Mutating a nanobody against a replication initiation factor domain-containing protein

The target is a replication initiation factor domain-containing protein from Gammaproteobacteria, possibly a single domain of it: MDYHVTRADACVDWVEEGLFDSLSAHLIAYAKDNGISINQQGDWARGQARTLYLGSPQSPVRICLYEKGYEQGGGAPLDWTRLEVRVKPK

The starting nanobody, numbered sequentially along the chain: QVQLQESGGGLVQAGGSLRLSCTTSGLTDRIRAISWFRQAPGEEREFVGAIIVSNGATDYADSVKGRFTISRDNAKNTFYLQMNSLKTEDTAVYYCAADVPDEDEIGKNEYYWGQGTQVTVSS

All structures and outcomes here are computed predictions that have not been tested experimentally.

The first variant, Asp99Asn in the nanobody's CDR3, ranks far worse than the starting design, which remains the incumbent. Asp99 forms salt bridges with the target's Lys68 and Arg82, whereas the neutral amide keeps only a hydrogen bond to Arg82. Binder Phe47 and Asp59 also lose contacts with the target loop around Pro77. Since the two side chains are nearly the same shape, the missing negative charge is the likely cause.

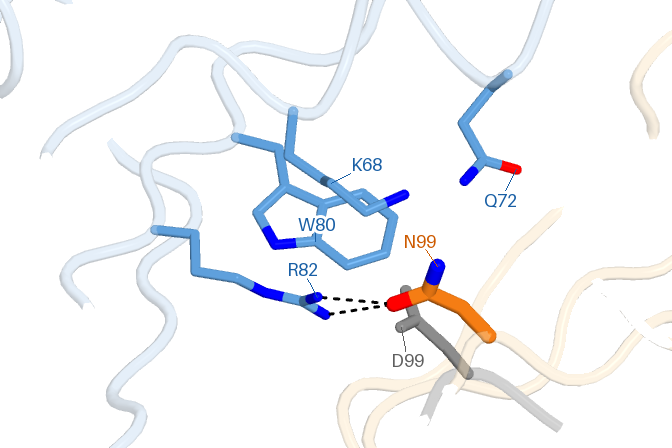
Asp99Asn with target Lys68, Gln72, Trp80 and Arg82, showing the old side chain in gray, the new one in orange and the target in blue. Only one of the repeated predictions is pictured each time, with dashes for its possible hydrogen bonds; only those that persist from model to model count as bonds in the text.

Pro101Tyr, also in CDR3, is disfavored by the calculation. The proline rests against Cys11 on a target strand, while the tyrosine gives up that contact and only grazes the target's Arg7. A compact ring probably fits here better than a long aromatic side chain, and proline may also help hold the loop's shape.

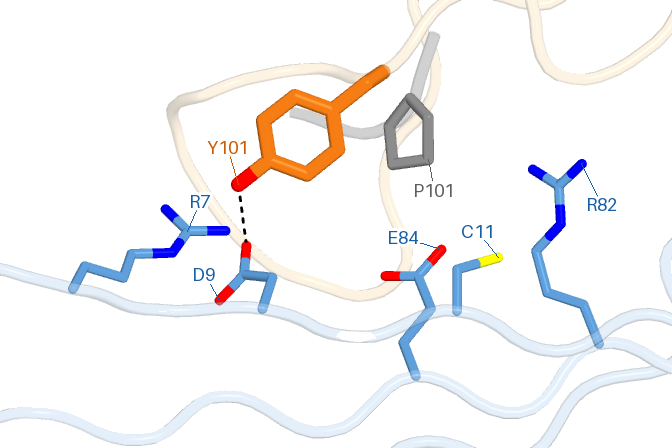
Pro101Tyr with target Arg7, Asp9, Cys11, Arg82 and Glu84.

In CDR2, Ile52Glu is predicted to be severely damaging. The isoleucine lies against the target's Asp13 and Trp80, but with glutamate the complex cannot be placed reliably, so there are no new contacts to interpret. Plausibly, a carboxylate is repelled by Asp13 and makes a poor substitute for a hydrocarbon against the tryptophan ring.

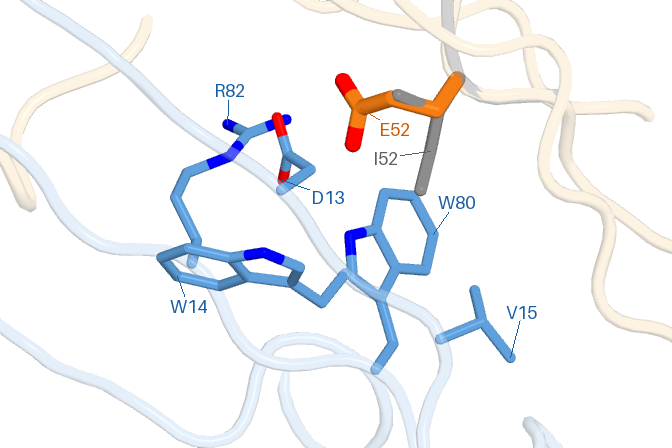
Ile52Glu, superimposed on the earlier design's pose, with target Asp13, Trp14, Val15, Trp80 and Arg82.

Ala57Ile, further along CDR2, leaves the ranking essentially unchanged and is not kept. Both side chains touch the target's Val15, so extra hydrophobic bulk seems to add little. Among the shifts elsewhere, binder Asp102 gains a backbone hydrogen bond to target Arg7, while binder Tyr111 loses its bond to target Gln72.

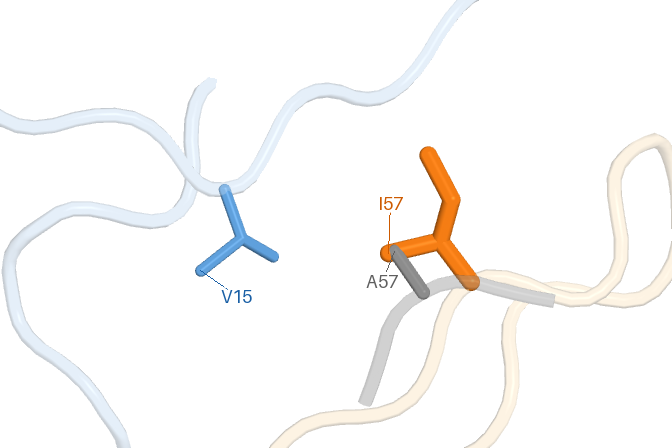
Ala57Ile beside target Val15.

With Tyr111Phe in CDR3, the design ranks worse. The tyrosine hydrogen-bonds to Lys68 and Gln72 in a helical part of the target, and phenylalanine, lacking the hydroxyl, merely brushes them. Binder Phe47 and Asp59 also shift from the target's Pro77 to Leu78. The ring alone appears insufficient against these polar partners.

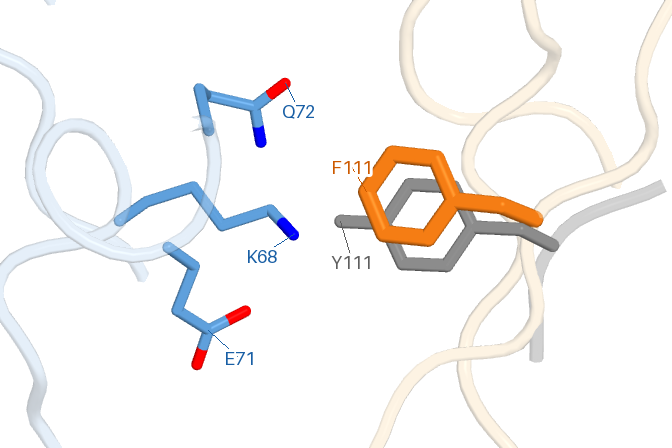
Tyr111Phe with target Lys68, Glu71 and Gln72.

The next variant combines Asp59His in CDR2 with Glu105Asp in CDR3, and the calculation favors it, making it the new incumbent. His59 keeps the aspartate's contact with target Val15 but not with Pro77. Glu105 only skims target Arg7, and the shorter Asp105 has no consistent partner. Binder Tyr111 again loses its bond to target Gln72. A largely neutral ring may suit the valine better than a carboxylate does, but neither mutation is tested alone, so neither can take the credit.

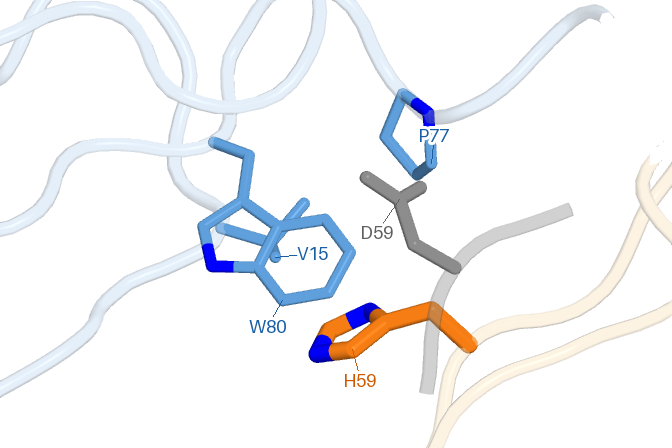
Asp59His with target Val15, Pro77 and Trp80.

Asn109Pro in CDR3 is predicted to be tolerated, without improving on the incumbent. The asparagine hydrogen-bonds to the target's Tyr66, Glu71 and Arg82. Proline cannot make these side-chain bonds, but it sits against Tyr66 and Glu71, and binder Pro101 picks up its contact with target Cys11 again. Close packing and a stiffer loop may make up for the lost polar interactions.

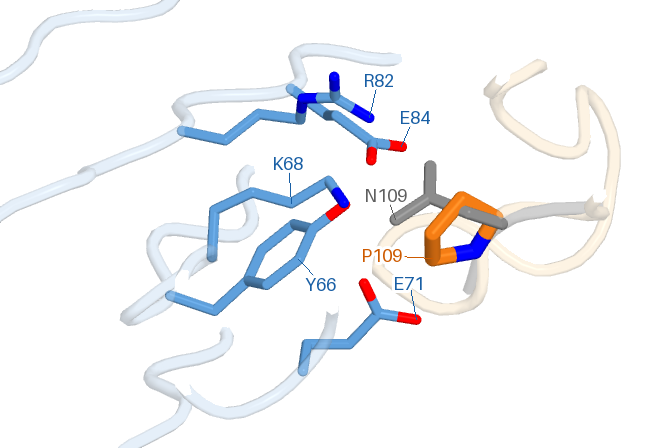
Asn109Pro with target Tyr66, Lys68, Glu71, Arg82 and Glu84.

Ala33Asp in CDR1 ranks about level with the incumbent and is also left behind. The aspartate preserves the alanine's contact with target Trp80 and adds salt bridges to Lys68 and Arg82. However, binder Arg32 now sits close to the similarly charged Arg82, and binder Ile106 loses contact with target Tyr53 and Val85. These costs, along with stripping water from a carboxylate, could cancel the benefit of the new bridges.

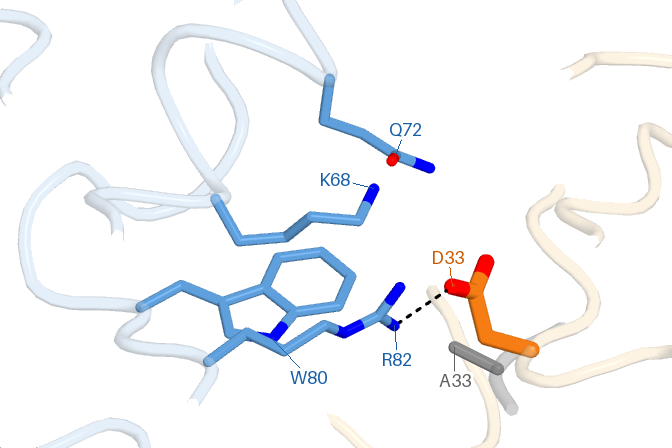
Ala33Asp with target Lys68, Gln72, Trp80 and Arg82.

For Ile106Leu in CDR3, the calculation shows no clear preference, so isoleucine stays. It nestles into the target's sheet against Tyr53, Arg62, Ile63, Cys64, Glu84, Val85 and Arg86. Leucine keeps most of this, including a backbone hydrogen bond to Tyr53, but no longer packs against Tyr53 or Val85. The site appears to accept an aliphatic group of this size with either branching pattern.

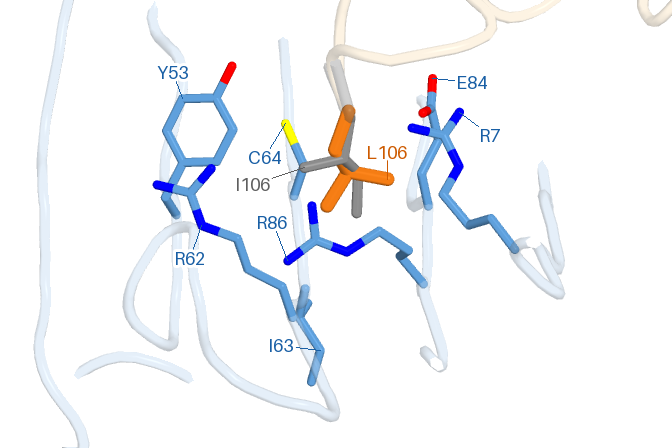
Ile106Leu with target Arg7, Tyr53, Arg62, Ile63, Cys64, Glu84 and Arg86.

Back in CDR2, Ala57Gly is predicted to be advantageous and joins the incumbent. By this stage the alanine has no persistent contact with the target, and neither does the glycine, so contacts do not explain the gain. Glycine might allow a more comfortable backbone conformation, which would fit the earlier indifference to alanine versus isoleucine.

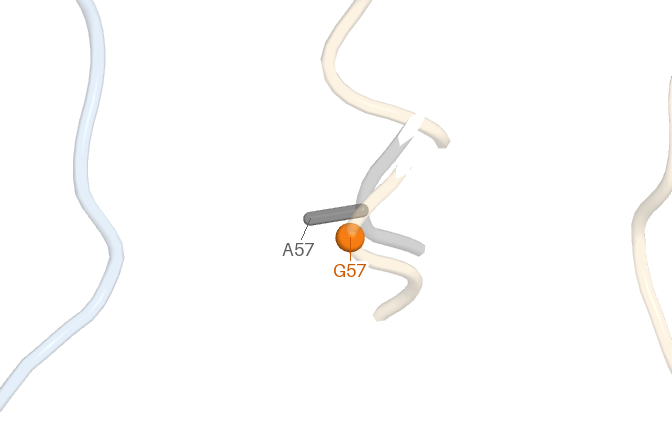
Ala57Gly, with no target residue near enough to draw.

Asp104Gln in CDR3 ranks better and is carried forward as well. Both residues make only glancing contact with the target's Arg86, so again the interface offers no clear explanation. Removing a charge from the acidic run of binder residues 102 to 105 might ease repulsion within the loop.

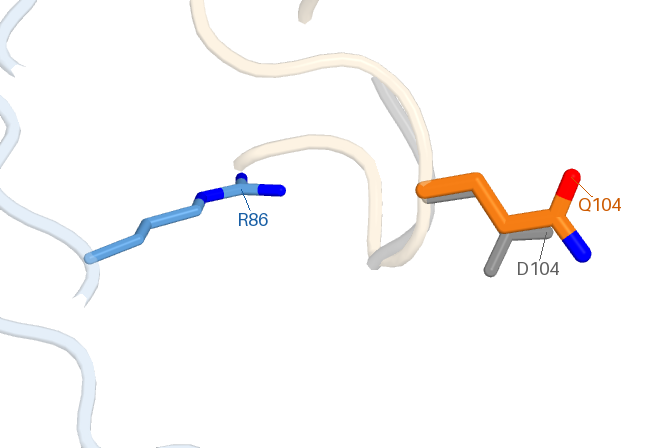
Asp104Gln beside target Arg86.

The CDR2 mutation Asn55Tyr is strongly disfavored. The asparagine sits at the edge of the interface, just reaching target Asp13, and the tyrosine finds no lasting partner, although binder Ile52 gains contact with target Trp80. Such small changes hardly account for so large a drop. Asparagine often adopts turn conformations that other residues find awkward, so the problem may lie in the loop itself.

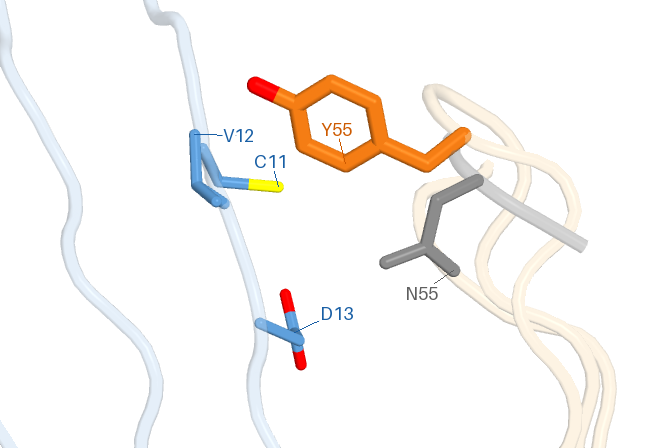
Asn55Tyr with target Cys11, Val12 and Asp13.

Together, Ile52Tyr in CDR2 and Glu103Gln in CDR3 rank far worse than the incumbent. Tyr52 reaches the target's Val15 and Trp80 as well as Asp13, but binder Ala33 loses its own contact with Trp80. Gln103 retains the backbone hydrogen bond to target Arg7 and drops the one to Arg86, as binder Asp102 loses its bond to Arg86 too. Binder Arg32 gains a salt bridge with target Asp9 while approaching the positive Arg82. Crowding by the tyrosine or lost charge near the arginines could be responsible, and this variant cannot separate them.

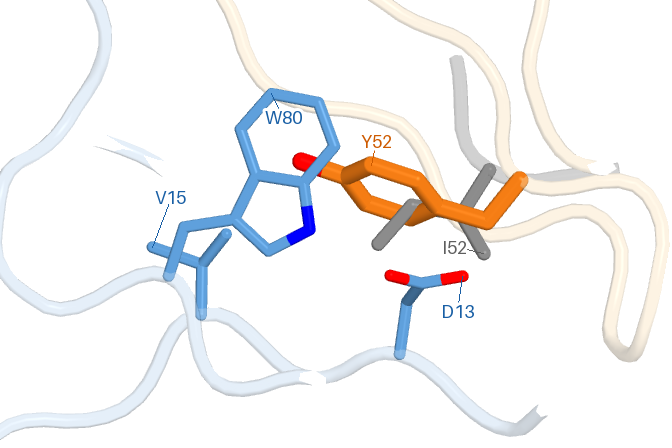
Ile52Tyr with target Asp13, Val15 and Trp80.

Pairing Lys108His with Asn109Pro in CDR3 is predicted to be damaging. Lys108 lightly touches the target's Tyr53, Glu71 and Glu84, while histidine reaches only Tyr53. Pro109 again trades hydrogen bonds for packing against target Tyr66 and Glu71, and binder residues 102 and 103 lose their backbone bonds to the target's arginines. Because the proline was tolerated in an earlier background, suspicion falls on the histidine, though the combination could matter.

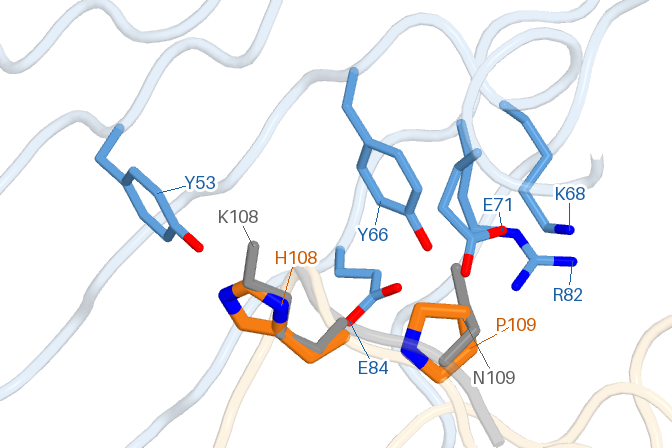
Lys108His and Asn109Pro with target Tyr53, Tyr66, Lys68, Glu71, Arg82 and Glu84.

Ala33Ser in CDR1, combined with Lys108His, also ranks worse. Serine lies against target Trp80 just as alanine does, while His108 stays faintly in touch with target Tyr53 and Glu84 but not Glu71. The backbone bonds from binder residues 102 and 103 to target Arg86 disappear. The mutation shared with the previous variant is a plausible cause, but the serine's own effect is unresolved.

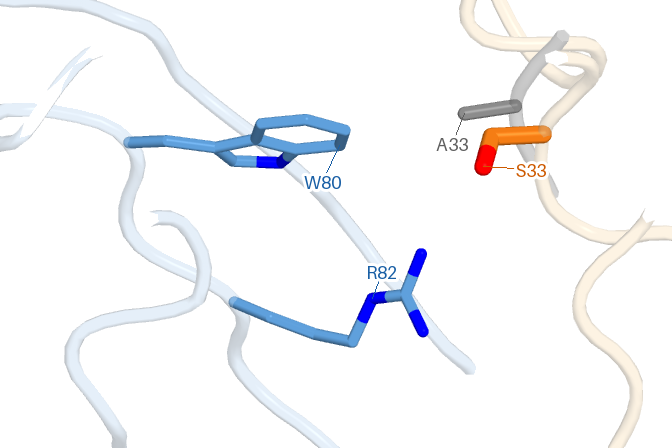
Ala33Ser with target Trp80 and Arg82.

Glu103Asp in CDR3 comes out roughly even with the incumbent and is not adopted. The backbone hydrogen bonds to the target's Arg7 and Arg86 survive, and the shorter side chain adds a salt bridge with Arg7. It also brings its negative charge near target Asp9, so attraction and repulsion may offset each other.

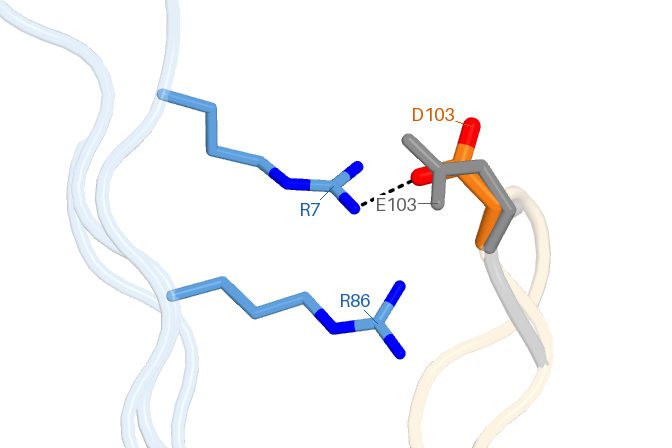
Glu103Asp with target Arg7 and Arg86.

On its own, Lys108His is disfavored by the calculation. The lysine's faint contacts with target Glu71 and Glu84 vanish, leaving only Tyr53, and a backbone bond gained between binder Ile106 and that tyrosine does not compensate. This mutation could therefore explain the decline of both pairs containing it. A long, positively charged side chain probably complements the nearby glutamates even without a firm salt bridge.

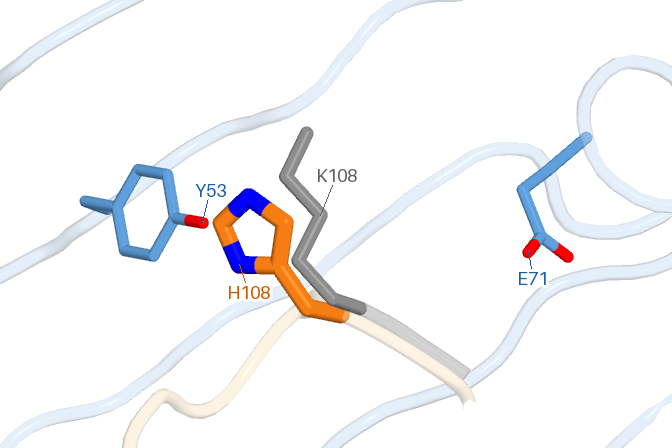
Lys108His with target Tyr53 and Glu71.

Ile34Val in CDR1 is predicted to be tolerated, with no gain, and the incumbent stands. Neither residue makes sustained contact with the target. This position usually points into a nanobody's core, which can apparently spare a methylene group here.

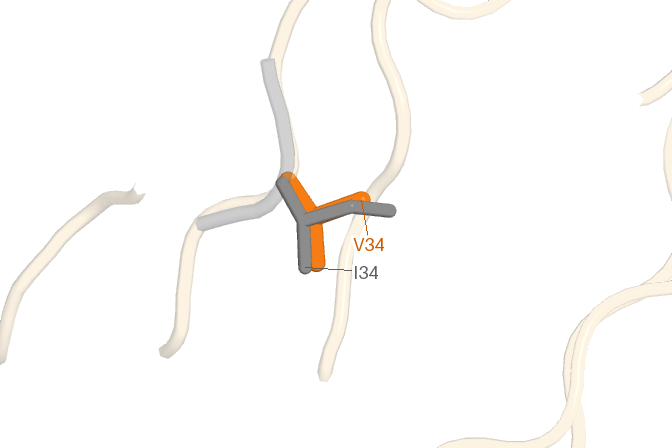
Ile34Val, with no target residue within drawing range.

The best design overall carries Ala57Gly, Asp59His, Asp104Gln and Glu105Asp. It ranks far better than the start and has a confidently predicted interface. Its sequence is: QVQLQESGGGLVQAGGSLRLSCTTSGLTDRIRAISWFRQAPGEEREFVGAIIVSNGGTHYADSVKGRFTISRDNAKNTFYLQMNSLKTEDTAVYYCAADVPDEQDIGKNEYYWGQGTQVTVSS

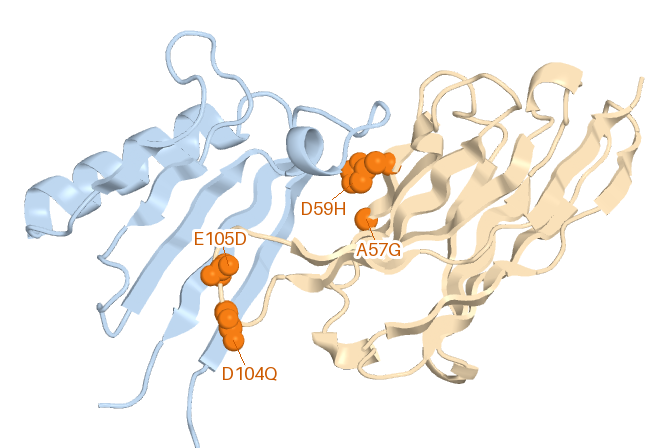
The final complex, with the target in pale blue, the binder in pale orange and side chains that differ from the start as orange spheres.

For this target, the predictions favor a negative charge at binder position 99, facing Lys68 and Arg82, and a tyrosine at 111 whose hydroxyl can reach Lys68. They favor isoleucine at 52 beside the target's Asp13, proline at 101 and lysine at 108 near the target's glutamates. Position 106 takes isoleucine or leucine against the sheet, and 109 accepts asparagine or proline. Backbone hydrogen bonds from binder residues 102, 103 and 107 tie CDR3 to the target's Arg7, Glu84 and Arg86. In the model, binder Phe47 also engages the Gly74 to Pro77 loop, Ser35 bonds to Gln72, and Ala50 joins Ala33 against Trp80, though Phe47, Ser35 and Ala50 are never varied.

The predicted gains come from the margins of the interface: glycine at 57, glutamine at 104, and His59 together with Asp105. The calculations argue against neutralizing Asp99, removing the hydroxyl of Tyr111, or introducing glutamate at 52, tyrosine at 55 or 101, or histidine at 108. The pairing of Tyr52 with Gln103 is also strongly disfavored. Extra salt bridges from positions 33 and 103 bring no predicted advantage, possibly because each comes with like charges moving close together.